The starting design is a nanobody (VHH) modelled against a SnoaL-like domain-containing protein from Pseudomonadota.

Target sequence: MNDLERLSAERACEKIVKQFAIFNDLGELEKLANLFVEDGSFARPLDPENPTVGRSEILAMLEARAPRLSRHIMTNIVIDVEGPDEARGISYVSFLSTTDVEAARPVAAEAQLFVGEYHDRFVRMPEGWRLKSRKGSMTLILNS

Starting design: EVQLVESGGGLVQAGGSLRLSCVASGITSRLEFMAWYRQPPGNERDWVATIAGSYTIYADSVKGRFTVSRDNAKNTLYLQMNSLEPEDTATYYCWDFDHNIWGQGTLVTVSS

The two are predicted to dock like this:
Amino acid sequence: MNDLERLSAERACEKIVKQFAIFNDLGELEKLANLFVEDGSFARPLDPENPTVGRSEILAMLEARAPRLSRHIMTNIVIDVEGPDEARGISYVSFLSTTDVEAARPVAAEAQLFVGEYHDRFVRMPEGWRLKSRKGSMTLILNS
Amino acid sequence: EVQLVESGGGLVQAGGSLRLSCVASGITSRLEFMAWYRQPPGNERDWVATIAGSYTIYADSVKGRFTVSRDNAKNTLYLQMNSLEPEDTATYYCWDFDHNIWGQGTLVTVSS
């Protein structure tokens, strides 16, 4: 694998990490689910040992959530390209939100700040790079 | 509409035990992020314990004495309180993250 191919794969996978957060926050849930392969899996940070398997199942799970205005802020994104069609990633996520979705902005966030991690596996498909799996976990909860 | 109702409070002697319940009604099938808080008389509301998915987290003052648990079939959050001390005297509230709602509280009084 030459340097250009490696850099392209790293950029594509890092974009997926950021897109997941953006689509989640903006309610673009079909676009979010389409970041996964058809049989992809997602374990939410709240429930790391119980993944939802399947793109349509992931979409249904995300659609069932109560409305929230949220920001998922991704940091410390490291992508390891393992081959021409495989990569893994680690990233930190900081999460703030409010249920006051109708308020004028800026709006006060709820007092809880969540910090977690995602451990990702990526595969290259004919249509581009996709998530094979995303496993979240919670590291810190700041309560006030 | 989602509602939370706490019960199980009462008067207990120091060293005793109580189990509080928080029943959720009008919900989706998963209240996965919930917490217990308490408000001592004349004081601010303090965090006690959190259940979030498979995680349980406790305030230092109750660690080892209190256990939070959930029965999803009954949509009920529990707080098992053991080795109670007079400083545990408070109104206890449950809170649901997804809906940002509070119960009305249940009073626990621990006598010396």

Numbering runs sequentially along each chain rather than by an antibody scheme. In CDR1, Glu32 forms a salt bridge with target Arg44, and Phe33 rests on target Leu46 and Phe114. CDR2 reaches target Met138 and Ile141, while CDR3 lies against target Arg68, Thr99, Glu110 and Gln112.

Every structure and every effect on binding here is a computed prediction, not a measurement. Each mutant is compared with the template, the best design so far, and its substitutions are kept only if it becomes the new template.

Problem. In CDR3, Phe97 lies against target Arg68 and Phe114, and its backbone hydrogen-bonds to Arg68. Is binding lost with F97N?

Solution. Yes, predicted binding declines. The mutant has no reliable placement on the target, perhaps because a small polar amide cannot replace a nonpolar ring.

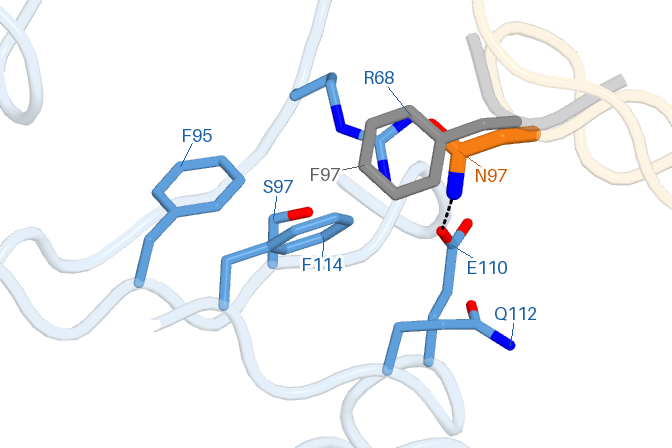
F97N near target Arg68, Phe95 and Phe114, with the old side chain gray, the new one orange and target residues blue. Here and below, any dashes link polar atoms that lie close in one sampled model; only those that persist from model to model count as bonds in the text.

Problem. Ser29, in CDR1, makes no consistent contact with the target. What does S29W do to binding?

Solution. It strengthens predicted binding, and the mutant becomes the template. Trp29 settles on helical target Ala64, plausibly covering nonpolar surface beyond serine's reach. The binder also repositions, and the salt bridge to target Arg44 passes from Glu32 to Asp98.

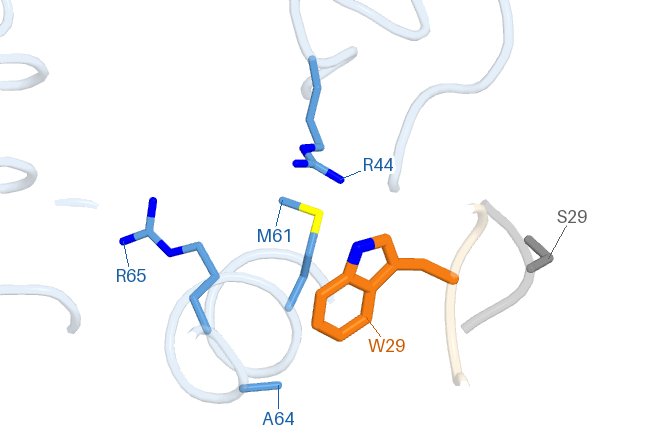
S29W with target Met61, Ala64 and Arg65.

Problem. Phe33, in CDR1, touches target Leu46 and Phe114. True or false: F33Y strengthens binding to the target.

Solution. True, modelled binding improves, and Tyr33 joins the template. The ring still meets target Phe114, while the side chain now hydrogen-bonds to target Gln112, so the added hydroxyl probably helps. Binder Tyr55 also gains a hydrogen bond to target Asn143.

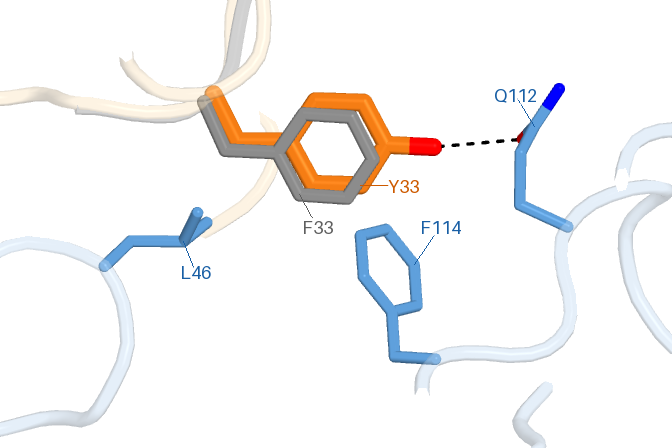
F33Y with target Leu46, Gln112 and Phe114.

Problem. Asn100, in CDR3, sits against target Thr99. Imagine a binder that differs from the template only by N100I. How would its affinity compare?

Solution. Its predicted affinity is far lower, and no convincing bound arrangement emerges. A branched, hydrophobic side chain may be ill suited to this polar target loop.

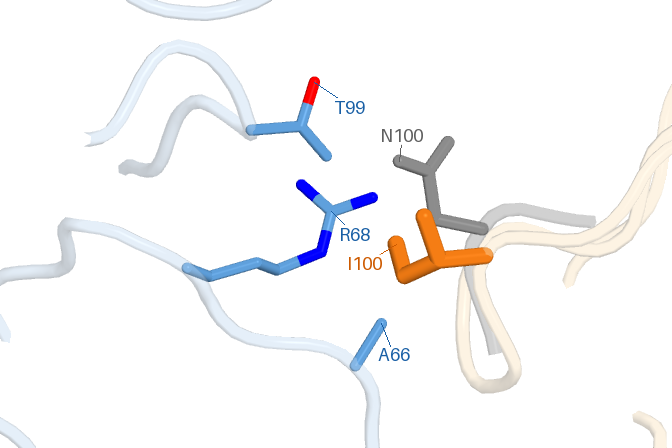
N100I with target Ala66, Arg68 and Thr99.

Problem. Asp98, in CDR3, forms a salt bridge with target Arg44 and a backbone-to-backbone hydrogen bond with target Ala66. Is binding lost with D98M?

Solution. Yes, binding is predicted to decline. The binder moves, leaving Met98 with a backbone hydrogen bond to target Arg68. Binder Glu32 takes over Arg44, but apparently does not make up for the missing aspartate.

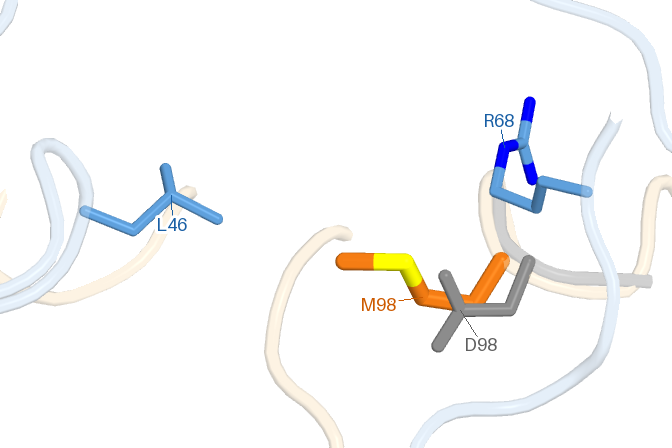
D98M with target Leu46 and Arg68.

Problem. Phe97 now lies against target Arg68 and Phe95, with its backbone still bonded to Arg68. What does F97I do to binding?

Solution. Nothing notable; predicted binding holds steady, and the template keeps Phe97. Ile97 only grazes target Arg68, while binder His99 gains contact with target Ala64. Nonpolar character may matter more here than the ring itself.

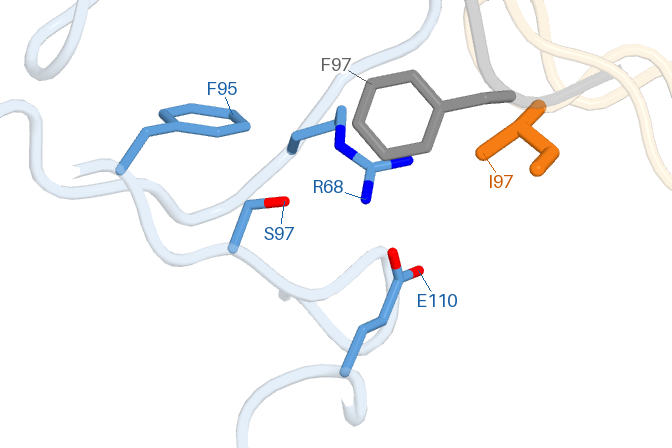
F97I with target Arg68, Phe95 and Glu110.

Problem. The template now carries S29W/F33Y, with Phe97 on target Arg68 and Phe95. True or false: in this background, F97N strengthens binding.

Solution. False; predicted binding gets much weaker. Asn97 hydrogen-bonds to target Arg68 and Glu110, and the binder shifts, taking Glu32 off target Leu46 and Asp47. The new polar bonds seem a poor exchange for a hydrophobic side chain.

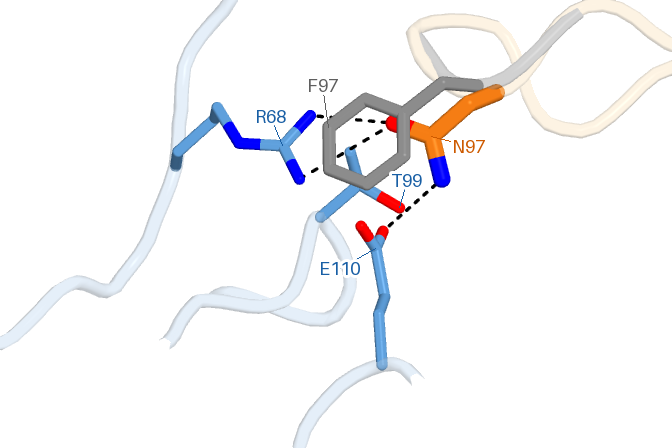
F97N with target Arg68, Thr99 and Glu110.

Problem. Gly53, in CDR2, just brushes target Leu46. Picture the template with only G53S added. How would its affinity compare?

Solution. The computed affinity is lower. Ser53 hydrogen-bonds to target Asp47 and, backbone to backbone, to Leu46, but binder Tyr55 loses its hold on target Asn143. Making room for a side chain may disturb the rest of the loop.

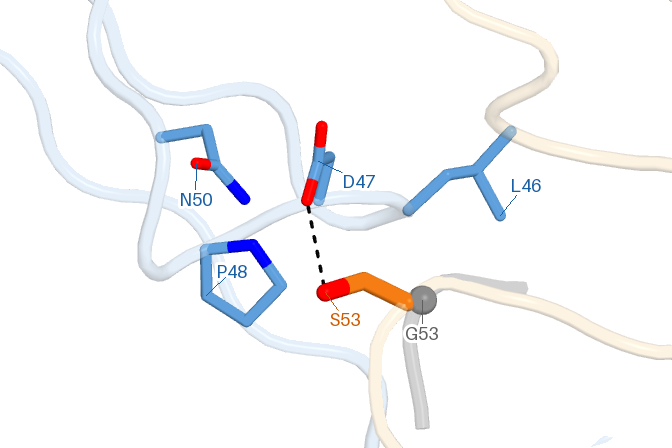
G53S with target Leu46, Asp47 and Pro48.

Problem. Glu32, in CDR1, touches target Leu46 and Asp47, bringing two negative charges close together. Is binding lost with E32P?

Solution. No, the prediction is a gain, and this mutant is the new template. Pro32 nestles against target Arg44, Leu46 and Asp47, and binder Trp29 extends to target Ala60. Proline probably helps by removing the charge repulsion, and it may also stiffen the loop.

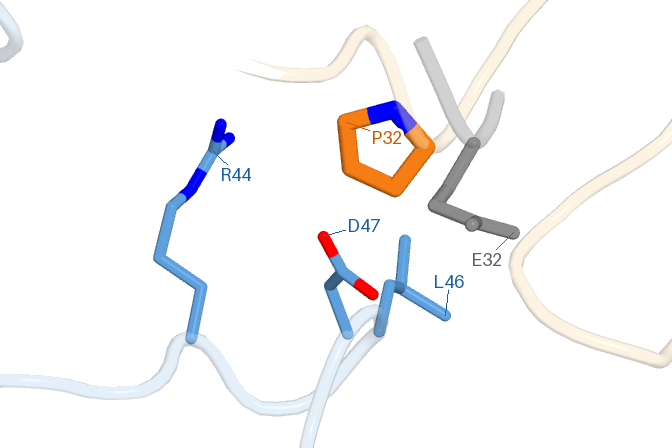
E32P with target Arg44, Leu46 and Asp47.

Problem. Tyr55, in CDR2, covers target Ile141 and hydrogen-bonds to target Asn143. What does Y55G do to binding?

Solution. It weakens predicted binding. Gly55 has no lasting contact, although binder Ile57 now meets target Ile141. Tyrosine likely suits this strand because it offers both a nonpolar face and a hydroxyl.

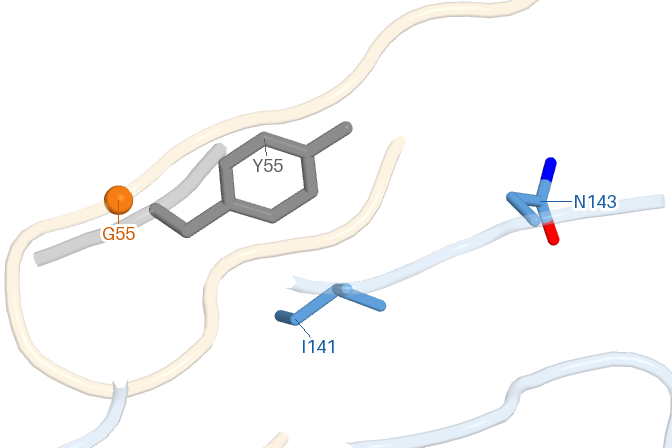
Y55G with target Ile141 and Asn143.

Problem. Phe97 still rests on target Arg68 and Phe95. True or false: F97D strengthens binding.

Solution. False; modelled binding gets far weaker, and the mutant cannot be placed with confidence. Pairing an acid with Arg68 might look attractive, but the asparagine and isoleucine results suggest that this position prefers a nonpolar side chain. Nearby target Glu110 could also repel aspartate.

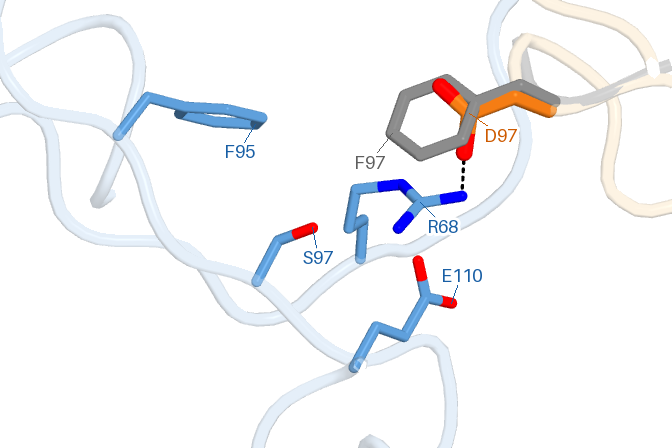
F97D with target Arg68, Phe95 and Glu110.

Problem. His99, in CDR3, leans on target Ala64. Suppose H99D is the only difference from the template. How would affinity compare?

Solution. It is predicted to be much lower. Asp99 merely skims target Ala64 and Ala66, and binder Tyr55 loses its bond to target Asn143. A short, charged side chain is probably a poor cover for these alanines.

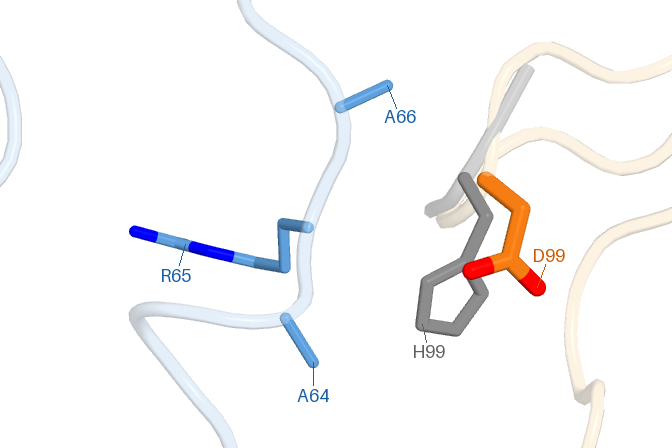
H99D with target Ala64, Arg65 and Ala66.

Problem. Arg30, in CDR1, forms a salt bridge with target Asp47 and touches target Asn50. Ile57, in CDR2, hardly reaches target Asn143, and His99 rests on target Ala64. Is binding lost with R30S/I57H/H99Y?

Solution. No, predicted binding improves, and all three substitutions enter the template. Ser30 hydrogen-bonds to target Asp47 and, through its own backbone, to target Arg44. His57 remains marginal, Tyr99 keeps the Ala64 contact, and binder Phe97 loses its backbone bond to target Arg68. Because the substitutions arrive together, none can be credited individually.

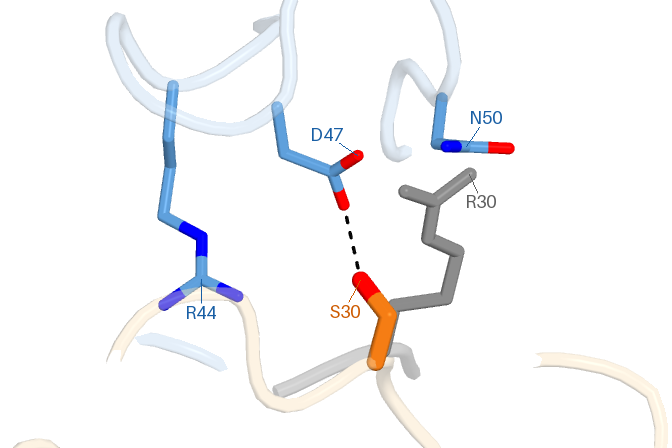
R30S, from the triple mutant, with target Arg44, Asp47 and Asn50.

Problem. Ser30 is hydrogen-bonded to target Arg44 and Asp47. What does S30T do to binding?

Solution. It weakens computed binding. Thr30 keeps the same bonds, and binder Phe97 even regains its backbone bond to target Arg68, so the contacts do not explain the decline.

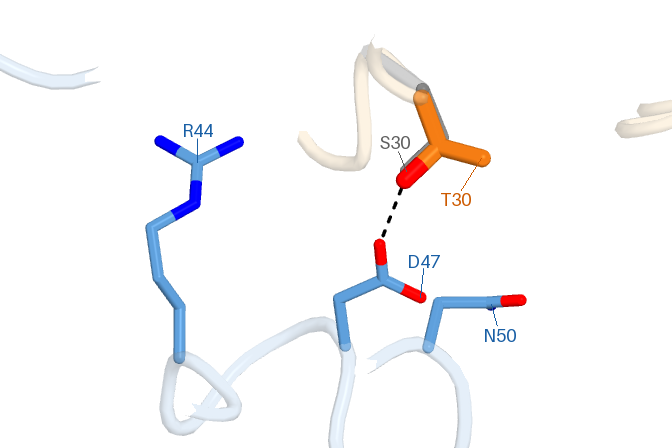
S30T with target Arg44, Asp47 and Asn50.

Problem. Ser30 therefore stays, with its bonds to target Arg44 and Asp47. True or false: S30D strengthens binding.

Solution. False; predicted binding is essentially unchanged, and the template retains serine. Asp30 preserves the backbone bond to target Arg44 and finds a hydrogen bond to target Asn50, which may offset placing its charge near target Asp47.

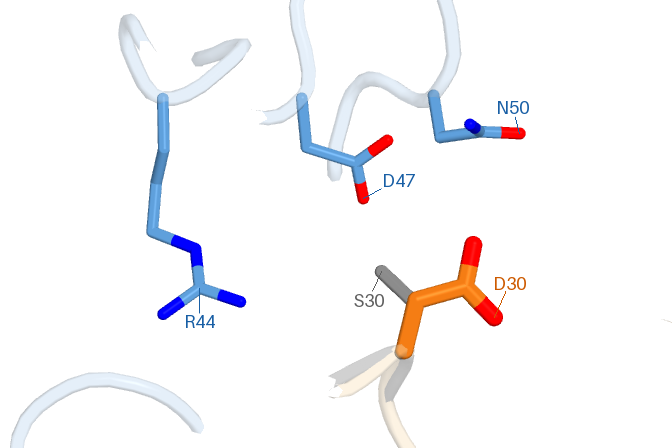
S30D with target Arg44, Asp47 and Asn50.

Problem. Ala52, in CDR2, touches target Leu46. Imagine the template altered only by A52P. How would its affinity compare?

Solution. The expected affinity is lower, even though Pro52 reaches target Phe114 and Ile141 as well as Leu46. The contacts alone do not account for this; proline may constrain the loop unfavorably.

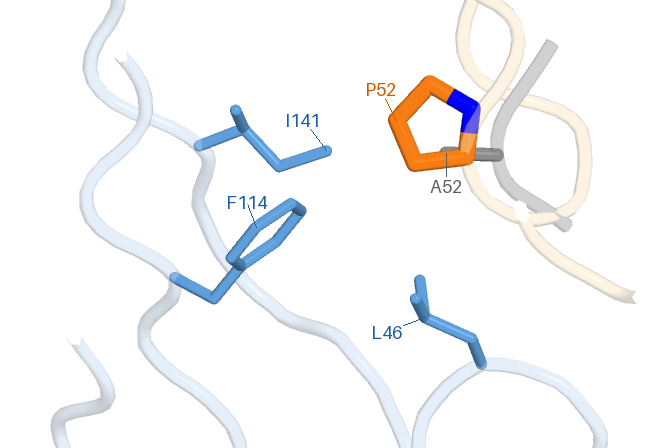
A52P with target Leu46, Phe114 and Ile141.

The best design overall carries S29W/R30S/E32P/F33Y/I57H/H99Y. It is predicted to bind far better than the starting design, with a confidently modelled interface.

Final design: EVQLVESGGGLVQAGGSLRLSCVASGITWSLPYMAWYRQPPGNERDWVATIAGSYTHYADSVKGRFTVSRDNAKNTLYLQMNSLEPEDTATYYCWDFDYNIWGQGTLVTVSS

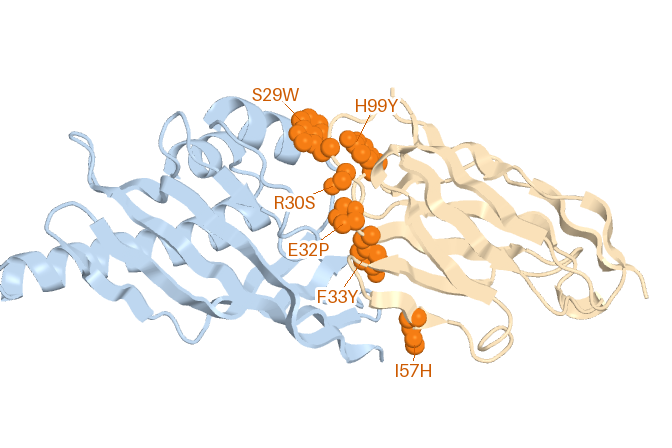
The whole final complex, with the target pale blue, the binder pale orange and side chains that differ from the start as orange spheres.

What does this target want from a binder? In CDR1, the predictions favor tryptophan at position 29 to cover the target helix at Ala60, Met61 and Ala64. Beside the target's Arg44 to Asp47 loop, they favor serine or aspartate over threonine at 30, and proline over glutamate at 32. Tyrosine at 33 combines packing on target Leu46 and Phe114 with a hydrogen bond to Gln112.

In CDR2, they favor keeping the small Ala52 and Gly53 near target Leu46, and Tyr55 on target Ile141 and Asn143. In CDR3, they favor a nonpolar residue at 97 near target Arg68 and Phe95, aspartate at 98 for target Arg44, an aromatic ring at 99 on target Ala64, and asparagine at 100 by target Thr99.

The predictions argue against small polar or acidic residues at 97, an acid at 99, hydrophobic replacements for Asp98 or Asn100, and stripping the side chain from 55. They also warn against counting on added contacts, since Ser53 and Pro52 each touch more of the target yet lower predicted binding.